The target was a CBS domain-containing protein from an Altiarchaeales archaeon.

Target sequence: MKIKEIMHRATTVECPMSISDIAKLMCEKNIGSVLAEKDGCVMVVTERDILKKVVALDKDPKKTKVSDIMTRCAHTIDSNSDVFEASDIFNKYHIRRLPVTEEGKIIGMVTARDVAKSLIYLGLRANITKRSRYVRSKYR

Starting nanobody (VHH), numbered sequentially along the chain: DVQLQASGGGSVQAGGSLRLSCVASQNIDSFDYMGWYRQVPGSQRERVALIVKDSTYYAGSVEGRFTISRDNAKNSIYLQMNNLKPEDSAVYYCRAAGDDDYWGQGTQVTVSS

Predicted starting complex, target first:
Amino acid sequence: MKIKEIMHRATTVECPMSISDIAKLMCEKNIGSVLAEKDGCVMVVTERDILKKVVALDKDPKKTKVSDIMTRCAHTIDSNSDVFEASDIFNKYHIRRLPVTEEGKIIGMVTARDVAKSLIYLGLRANITKRSRYVRSKYR
Amino acid sequence: DVQLQASGGGSVQAGGSLRLSCVASQNIDSFDYMGWYRQVPGSQRERVALIVKDSTYYAGSVEGRFTISRDNAKNSIYLQMNNLKPEDSAVYYCRAAGDDDYWGQGTQVTVSS
Repeated sequence: MKIKEIMHRATTVECPMSISDIAKLMCEKNIGSVLAEKDGCVMVVTERDILKKVVALDKDPKKTKVSDIMTRCAHTIDSNSDVFEASDIFNKYHIRRLPVTEEGKIIGMVTARDVAKSLIYLGLRANITKRSRYVRSKYR
Repeated sequence: DVQLQASGGGSVQAGGSLRLSCVASQNIDSFDYMGWYRQVPGSQRERVALIVKDSTYYAGSVEGRFTISRDNAKNSIYLQMNNLKPEDSAVYYCRAAGDDDYWGQGTQVTVSS
């Protein structure tokens, strides 16, 4: 099962956009984070970043850019990767969200919950197949 | 399927002006933002101008010379390019960003010395 089969769409923004504009987008789309791309790297701005780095510091959201407060995502996953690879990344780095890329472009987001649900589904399919082989073997 | 039709390119002498147009096949209010990008052969595509609702953003190299605008009734955005320089020569693409990412076919701008 590939990551692109279970991922969700990500909202992307451009580095020079104001925090005022992206906050409006976040409200309109009812989302807590946006992604950007810089020099081949995936960057993120969250609601918490806006609170901590803009509002709490009394900065003007109209004059503050995405590039001023965005942070690099340390880990991403290719859309054609297997869900087990994503599971390994979530477990190893204790993270819950993973941006999905294809040909260097941000195309989505996958969560640890999405992957856990997919692994349960795959385990159920494997148990059904294993049970079918066991029944045939028993009556031979 | 969203289509973007870019036009208005051409050849001008340095100091001249051009106006680019990009017509969308649907209501442009439905996009998160739109913009103009340019590319010369062998280089990465460069962001030139963005329009996000009523906010506009420009690359430093074109600020004060270029103006992005939109006309919702015509489902169009425009790029007015004044005081053109040879460095502005490129293929110009319009883009619409939303649930999906859409690009126009491009229009060539050539500025001679």

All structures and binding outcomes described here were computed predictions, not measurements.

## Step 1: L50->M

The replacement L50->M, in the binder's CDR2, ranked far lower than the starting design, which remained the parent. L50 had rested against target E14, whereas the methionine variant could not be placed reliably on the target. A compact, branched side chain may fit here better than a long, flexible one, though the contacts did not explain so large a loss.

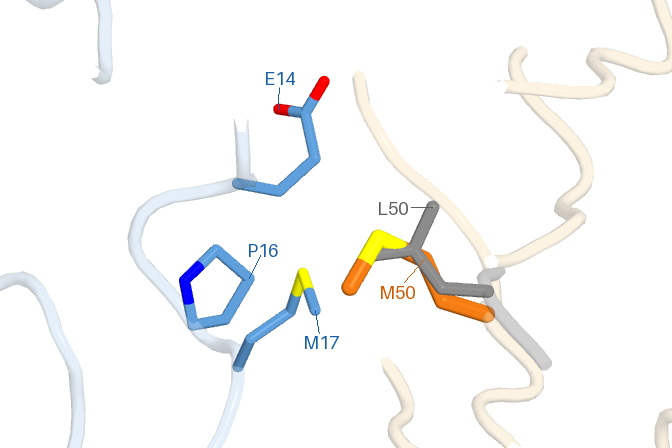
L50->M is shown with target E14, P16 and M17, with the old side chain in gray, the new one in orange and target residues in blue. Here and below, any dashes link polar atoms that lie close in one sampled model; the text follows the consensus of the predictions, so the two can differ.

## Step 2: R95->H

In CDR3, R95->H was predicted to weaken binding greatly. R95 had formed a salt bridge with target E14, which also engaged binder Y37 and R47. With histidine, no dependable complex emerged. Being shorter and mostly uncharged, it probably could not stand in as a partner for the glutamate.

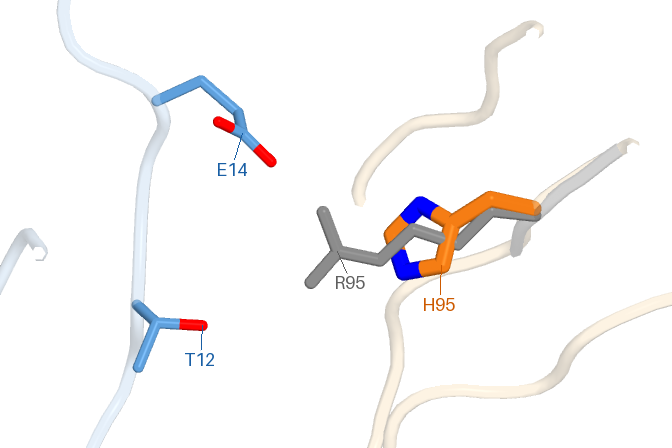
R95->H is laid onto the parent's pose beside target T12 and E14.

## Step 3: D99->Q

The CDR3 replacement D99->Q ranked higher and gave a new parent. D99 had made a salt bridge with target K29 and a hydrogen bond from its backbone to target R9. Q99 lay against R9 instead, while binder Y33 gained a hydrogen bond to target E14. The neutral side chain may have let the loops settle better around E14, outweighing the lost charge pair.

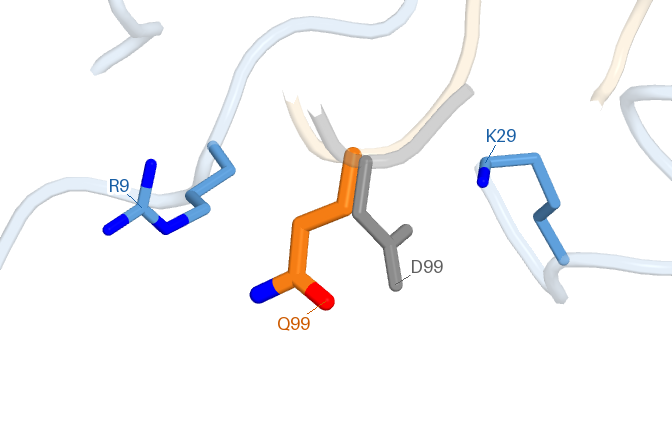
D99->Q is shown with target R9 and K29.

## Step 4: Y33->H

Y33->H, in CDR1, was predicted to destabilize the complex. The tyrosine had touched target V13, E14 and M17 and hydrogen-bonded to E14. Histidine stayed against E14 and M17 and bonded to the backbone of target T12, but lost the V13 contact and the E14 bond. Binder Y37 also lost its bond to E14, suggesting that the smaller ring left this glutamate less well supported.

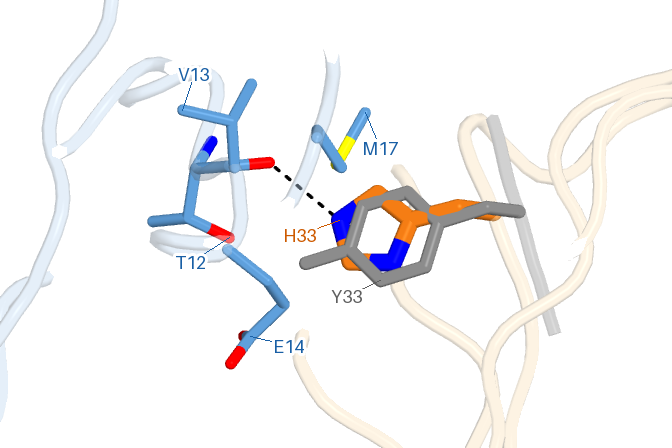
Y33->H appears with target T12, V13, E14 and M17.

## Step 5: D32->E

Predicted binding weakened sharply with D32->E in CDR1. D32 had sat against target L25 and K29, forming a salt bridge with the lysine, and the variant had no convincing bound arrangement. Since glutamate kept the charge, its extra length was the likely problem.

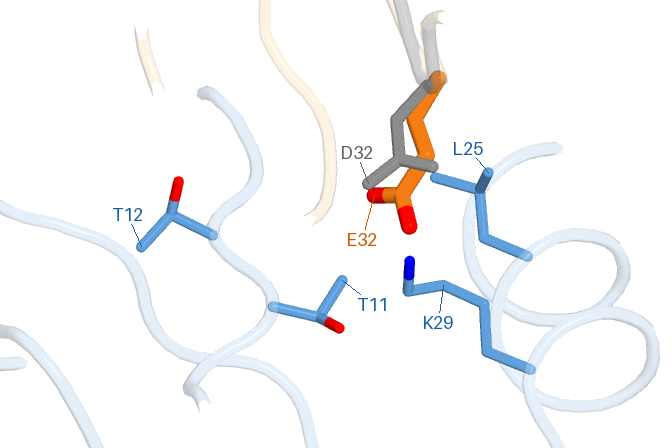
D32->E is overlaid on the parent's pose near target T11, T12, L25 and K29.

## Step 6: D32->S, Y33->D and L50->I

Together, D32->S, Y33->D and L50->I ranked far lower than the parent. The variant found no reliable position on the target. Serine removed the charge that had paired with target K29, aspartate put an acid where a ring had met target V13, E14 and M17, and isoleucine reshaped another neighbour of E14. Repulsion from E14 was plausible, but no single replacement could be blamed.

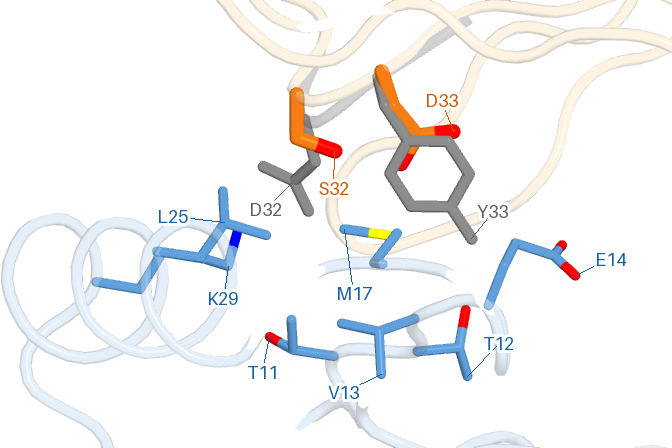
Y33->D and D32->S are laid onto the parent's pose among target residues including E14, M17, L25 and K29.

## Step 7: Y57->R

The CDR2 replacement Y57->R was predicted to destabilize the complex severely. Y57 had covered target P16 and M17 while hydrogen-bonding to D21 and to both the side chain and backbone of S18. Arginine could in principle pair with D21, yet no trustworthy pose resulted. A flexible chain probably could not reproduce the fit of a flat ring tipped with a hydroxyl.

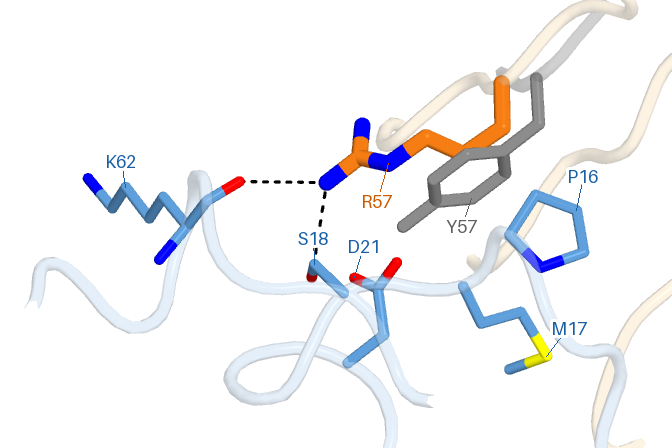
Y57->R is shown with target P16, M17, S18, D21 and K62.

## Step 8: D54->W

D54->W, also in CDR2, was predicted to strengthen binding and was carried forward. D54 had made no lasting contact, whereas tryptophan spread across D21, K24, L25 and E28 on a target helix. Its broad ring probably buried the leucine and the aliphatic parts of the charged side chains. Removing a negative charge near two target acids may also have helped.

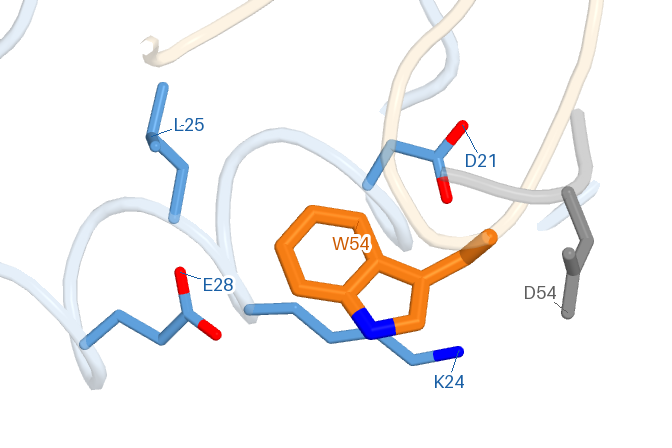
D54->W appears beside target D21, K24, L25 and E28.

## Step 9: Y33->I, W54->T and G98->P

A variant combining Y33->I, W54->T and G98->P ranked far lower. Its placement on the target was uncertain. It lacked both the hydroxyl that had bonded to target E14 and the large ring that had covered the helix. Binder G98 had made no consistent contact, but proline could have constrained CDR3. These effects could not be separated.

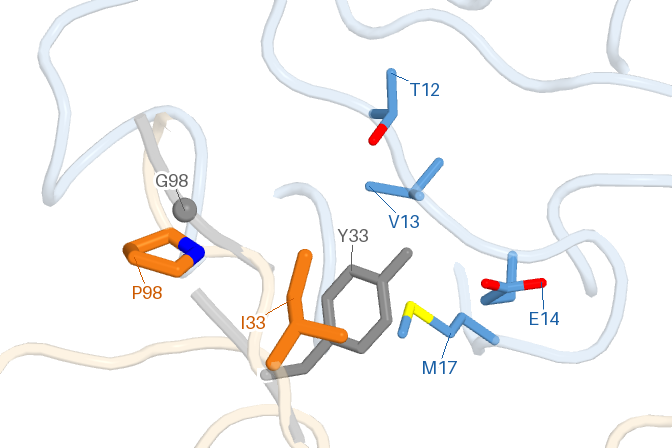
Y33->I and G98->P are overlaid on the parent's pose with target T12, V13, E14 and M17.

## Step 10: Q99->D

Restoring the starting residue with Q99->D was predicted to weaken binding, so Q99 stayed. Aspartate regained the salt bridge with target K29 and gave up glutamine's contact with target R9. This agreed with step 3: an added salt bridge need not be a net gain, perhaps because charged groups pay to shed their water.

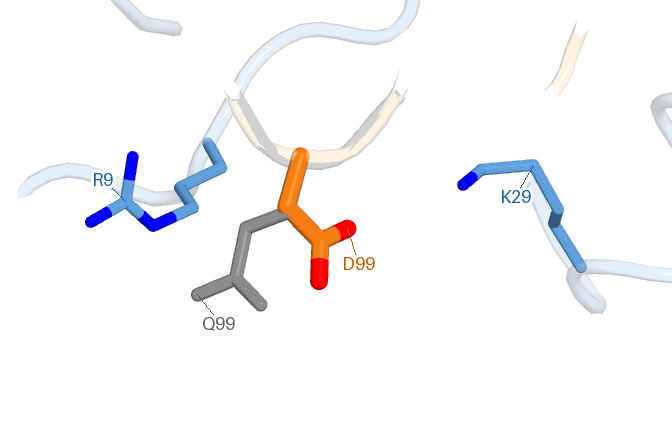
Q99->D is shown with target R9 and K29.

## Step 11: Y57->D

With Y57->D, the design ranked far lower than the parent. No credible complex was obtained. Aspartate offered little surface for target P16 and M17 and would have brought a negative charge near target D21. As both charges had now fared badly here, loss of the tyrosine's shape and hydrogen bonds seemed the common cause.

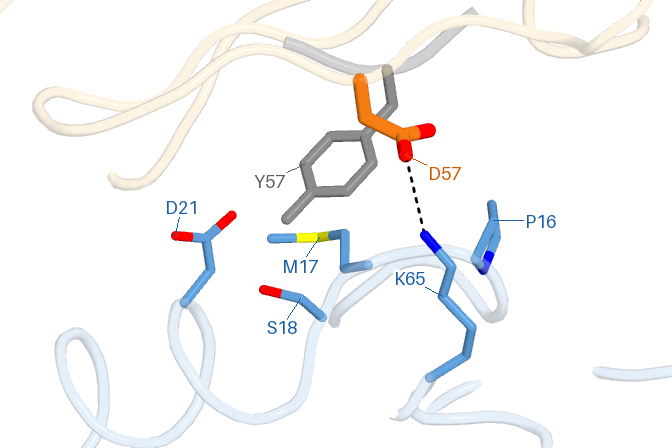
Y57->D appears with target P16, M17, S18, D21 and K65.

## Step 12: R95->Y

A large destabilization of the complex was predicted for R95->Y. Tyrosine could not supply the salt bridge to target E14, and the variant lacked a well-defined pose. Together with step 2, this suggested that the position needed arginine's charge and reach, which neither polar ring provided.

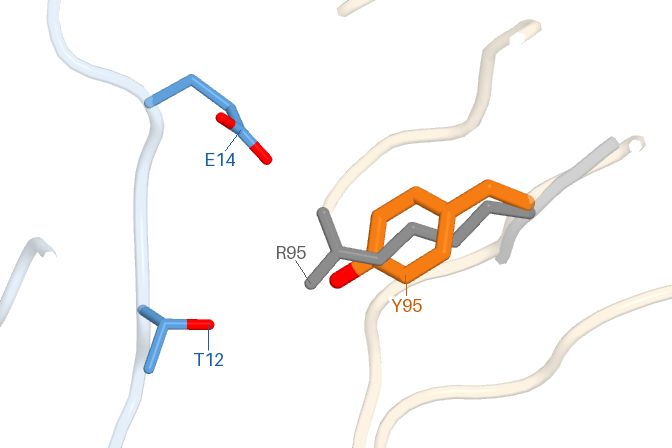
R95->Y is laid onto the parent's pose near target T12 and E14.

## Step 13: S30->I, A97->N and D100->G

The combination of S30->I, A97->N and D100->G was predicted to stabilize the complex, and all three entered the parent. Where A97 had made no persistent contact, N97 hydrogen-bonded to the side chain and backbone of target T12, a role well suited to an amide. Binder position 30 had no regular target partner before or after. D100, originally paired with target R9, by now only grazed it, as did G100.

Elsewhere, binder Y33 lost its contact with target V13, and binder Y37 its bond to target E14. The new T12 bonds were the most visible explanation for the gain, but N97 was never tested alone.

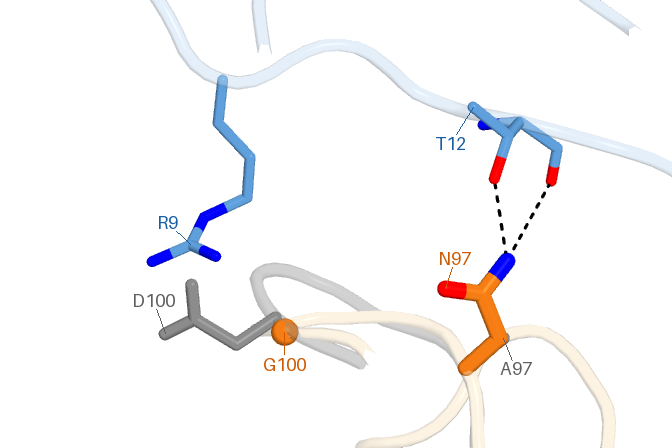
A97->N and D100->G are shown with target R9 and T12.

## Step 14: W54->E, Y57->H and G100->A

W54->E, Y57->H and G100->A together ranked lower. W54 had lain against target D21, K24 and L25, while glutamate made no stable contact. H57 kept the contact with target M17 and the bond to D21, and bonded to the backbone of P16, but lost the bonds to S18.

A100 no longer brushed target R9, although the backbone of binder Q99 gained a bond to it, and binder D32 lost its packing against target K29. Histidine seemed to preserve part of tyrosine's role, but the cost of each replacement remained unknown.

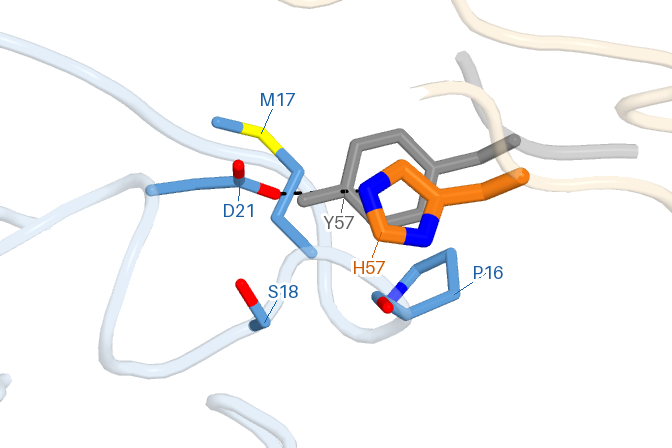
Y57->H appears with target P16, M17, S18 and D21.

## Step 15: K53->Y

In CDR2, K53->Y was predicted to weaken binding and was not kept. In the parent, K53 formed a salt bridge with target E28. Tyrosine found no steady partner, and binder V52 lost its contact with target D21. The acidic side chain on this helix apparently favored a flexible cation over another aromatic ring.

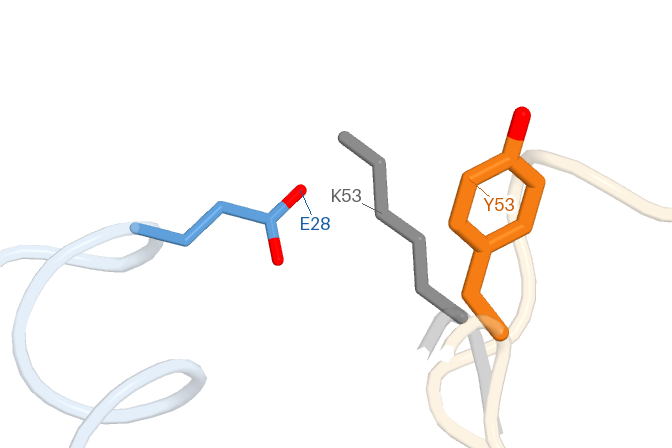
K53->Y is shown with target E28.

## The resulting design

The best design came from step 13 and ranked far higher than the start, with a confidently predicted interface. It carried S30->I, D54->W, A97->N, D99->Q and D100->G.

Final sequence: DVQLQASGGGSVQAGGSLRLSCVASQNIDIFDYMGWYRQVPGSQRERVALIVKWSTYYAGSVEGRFTISRDNAKNSIYLQMNNLKPEDSAVYYCRANGQGDYWGQGTQVTVSS

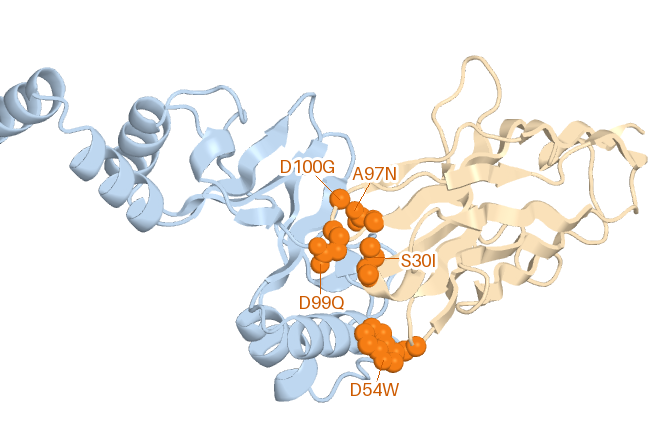
The whole final complex is shown with the target in pale blue, the binder in pale orange and side chains that differ from the start as orange spheres.

## What this target wants from a binder

The predictions favored surrounding target E14 with positive charge from binder R47 and R95, a hydrogen-bonding ring at Y33 and compact hydrophobic support from L50. They favored tyrosine at binder position 57, covering target P16 and M17 while bonding to S18 and D21. Along the target helix, the preferred binder residues were a short acid at 32 for K29, a cation at 53 for E28 and a broad aromatic at 54.

In CDR3, glutamine was preferred to aspartate at 99, and an amide at 97 facing target T12 belonged to a favorable combination. Binder R47, V52, S55 and D101, the last paired with target K105, made contacts but were never varied.

The predictions argued against putting histidine or tyrosine at binder position 95, replacing Y57 with a charged residue, shrinking Y33 or trading K53 for tyrosine. Even the conservative D32->E and L50->M were heavily penalized. The gains came instead from replacements at unengaged positions and at CDR3 aspartates, with the central contact residues left in place.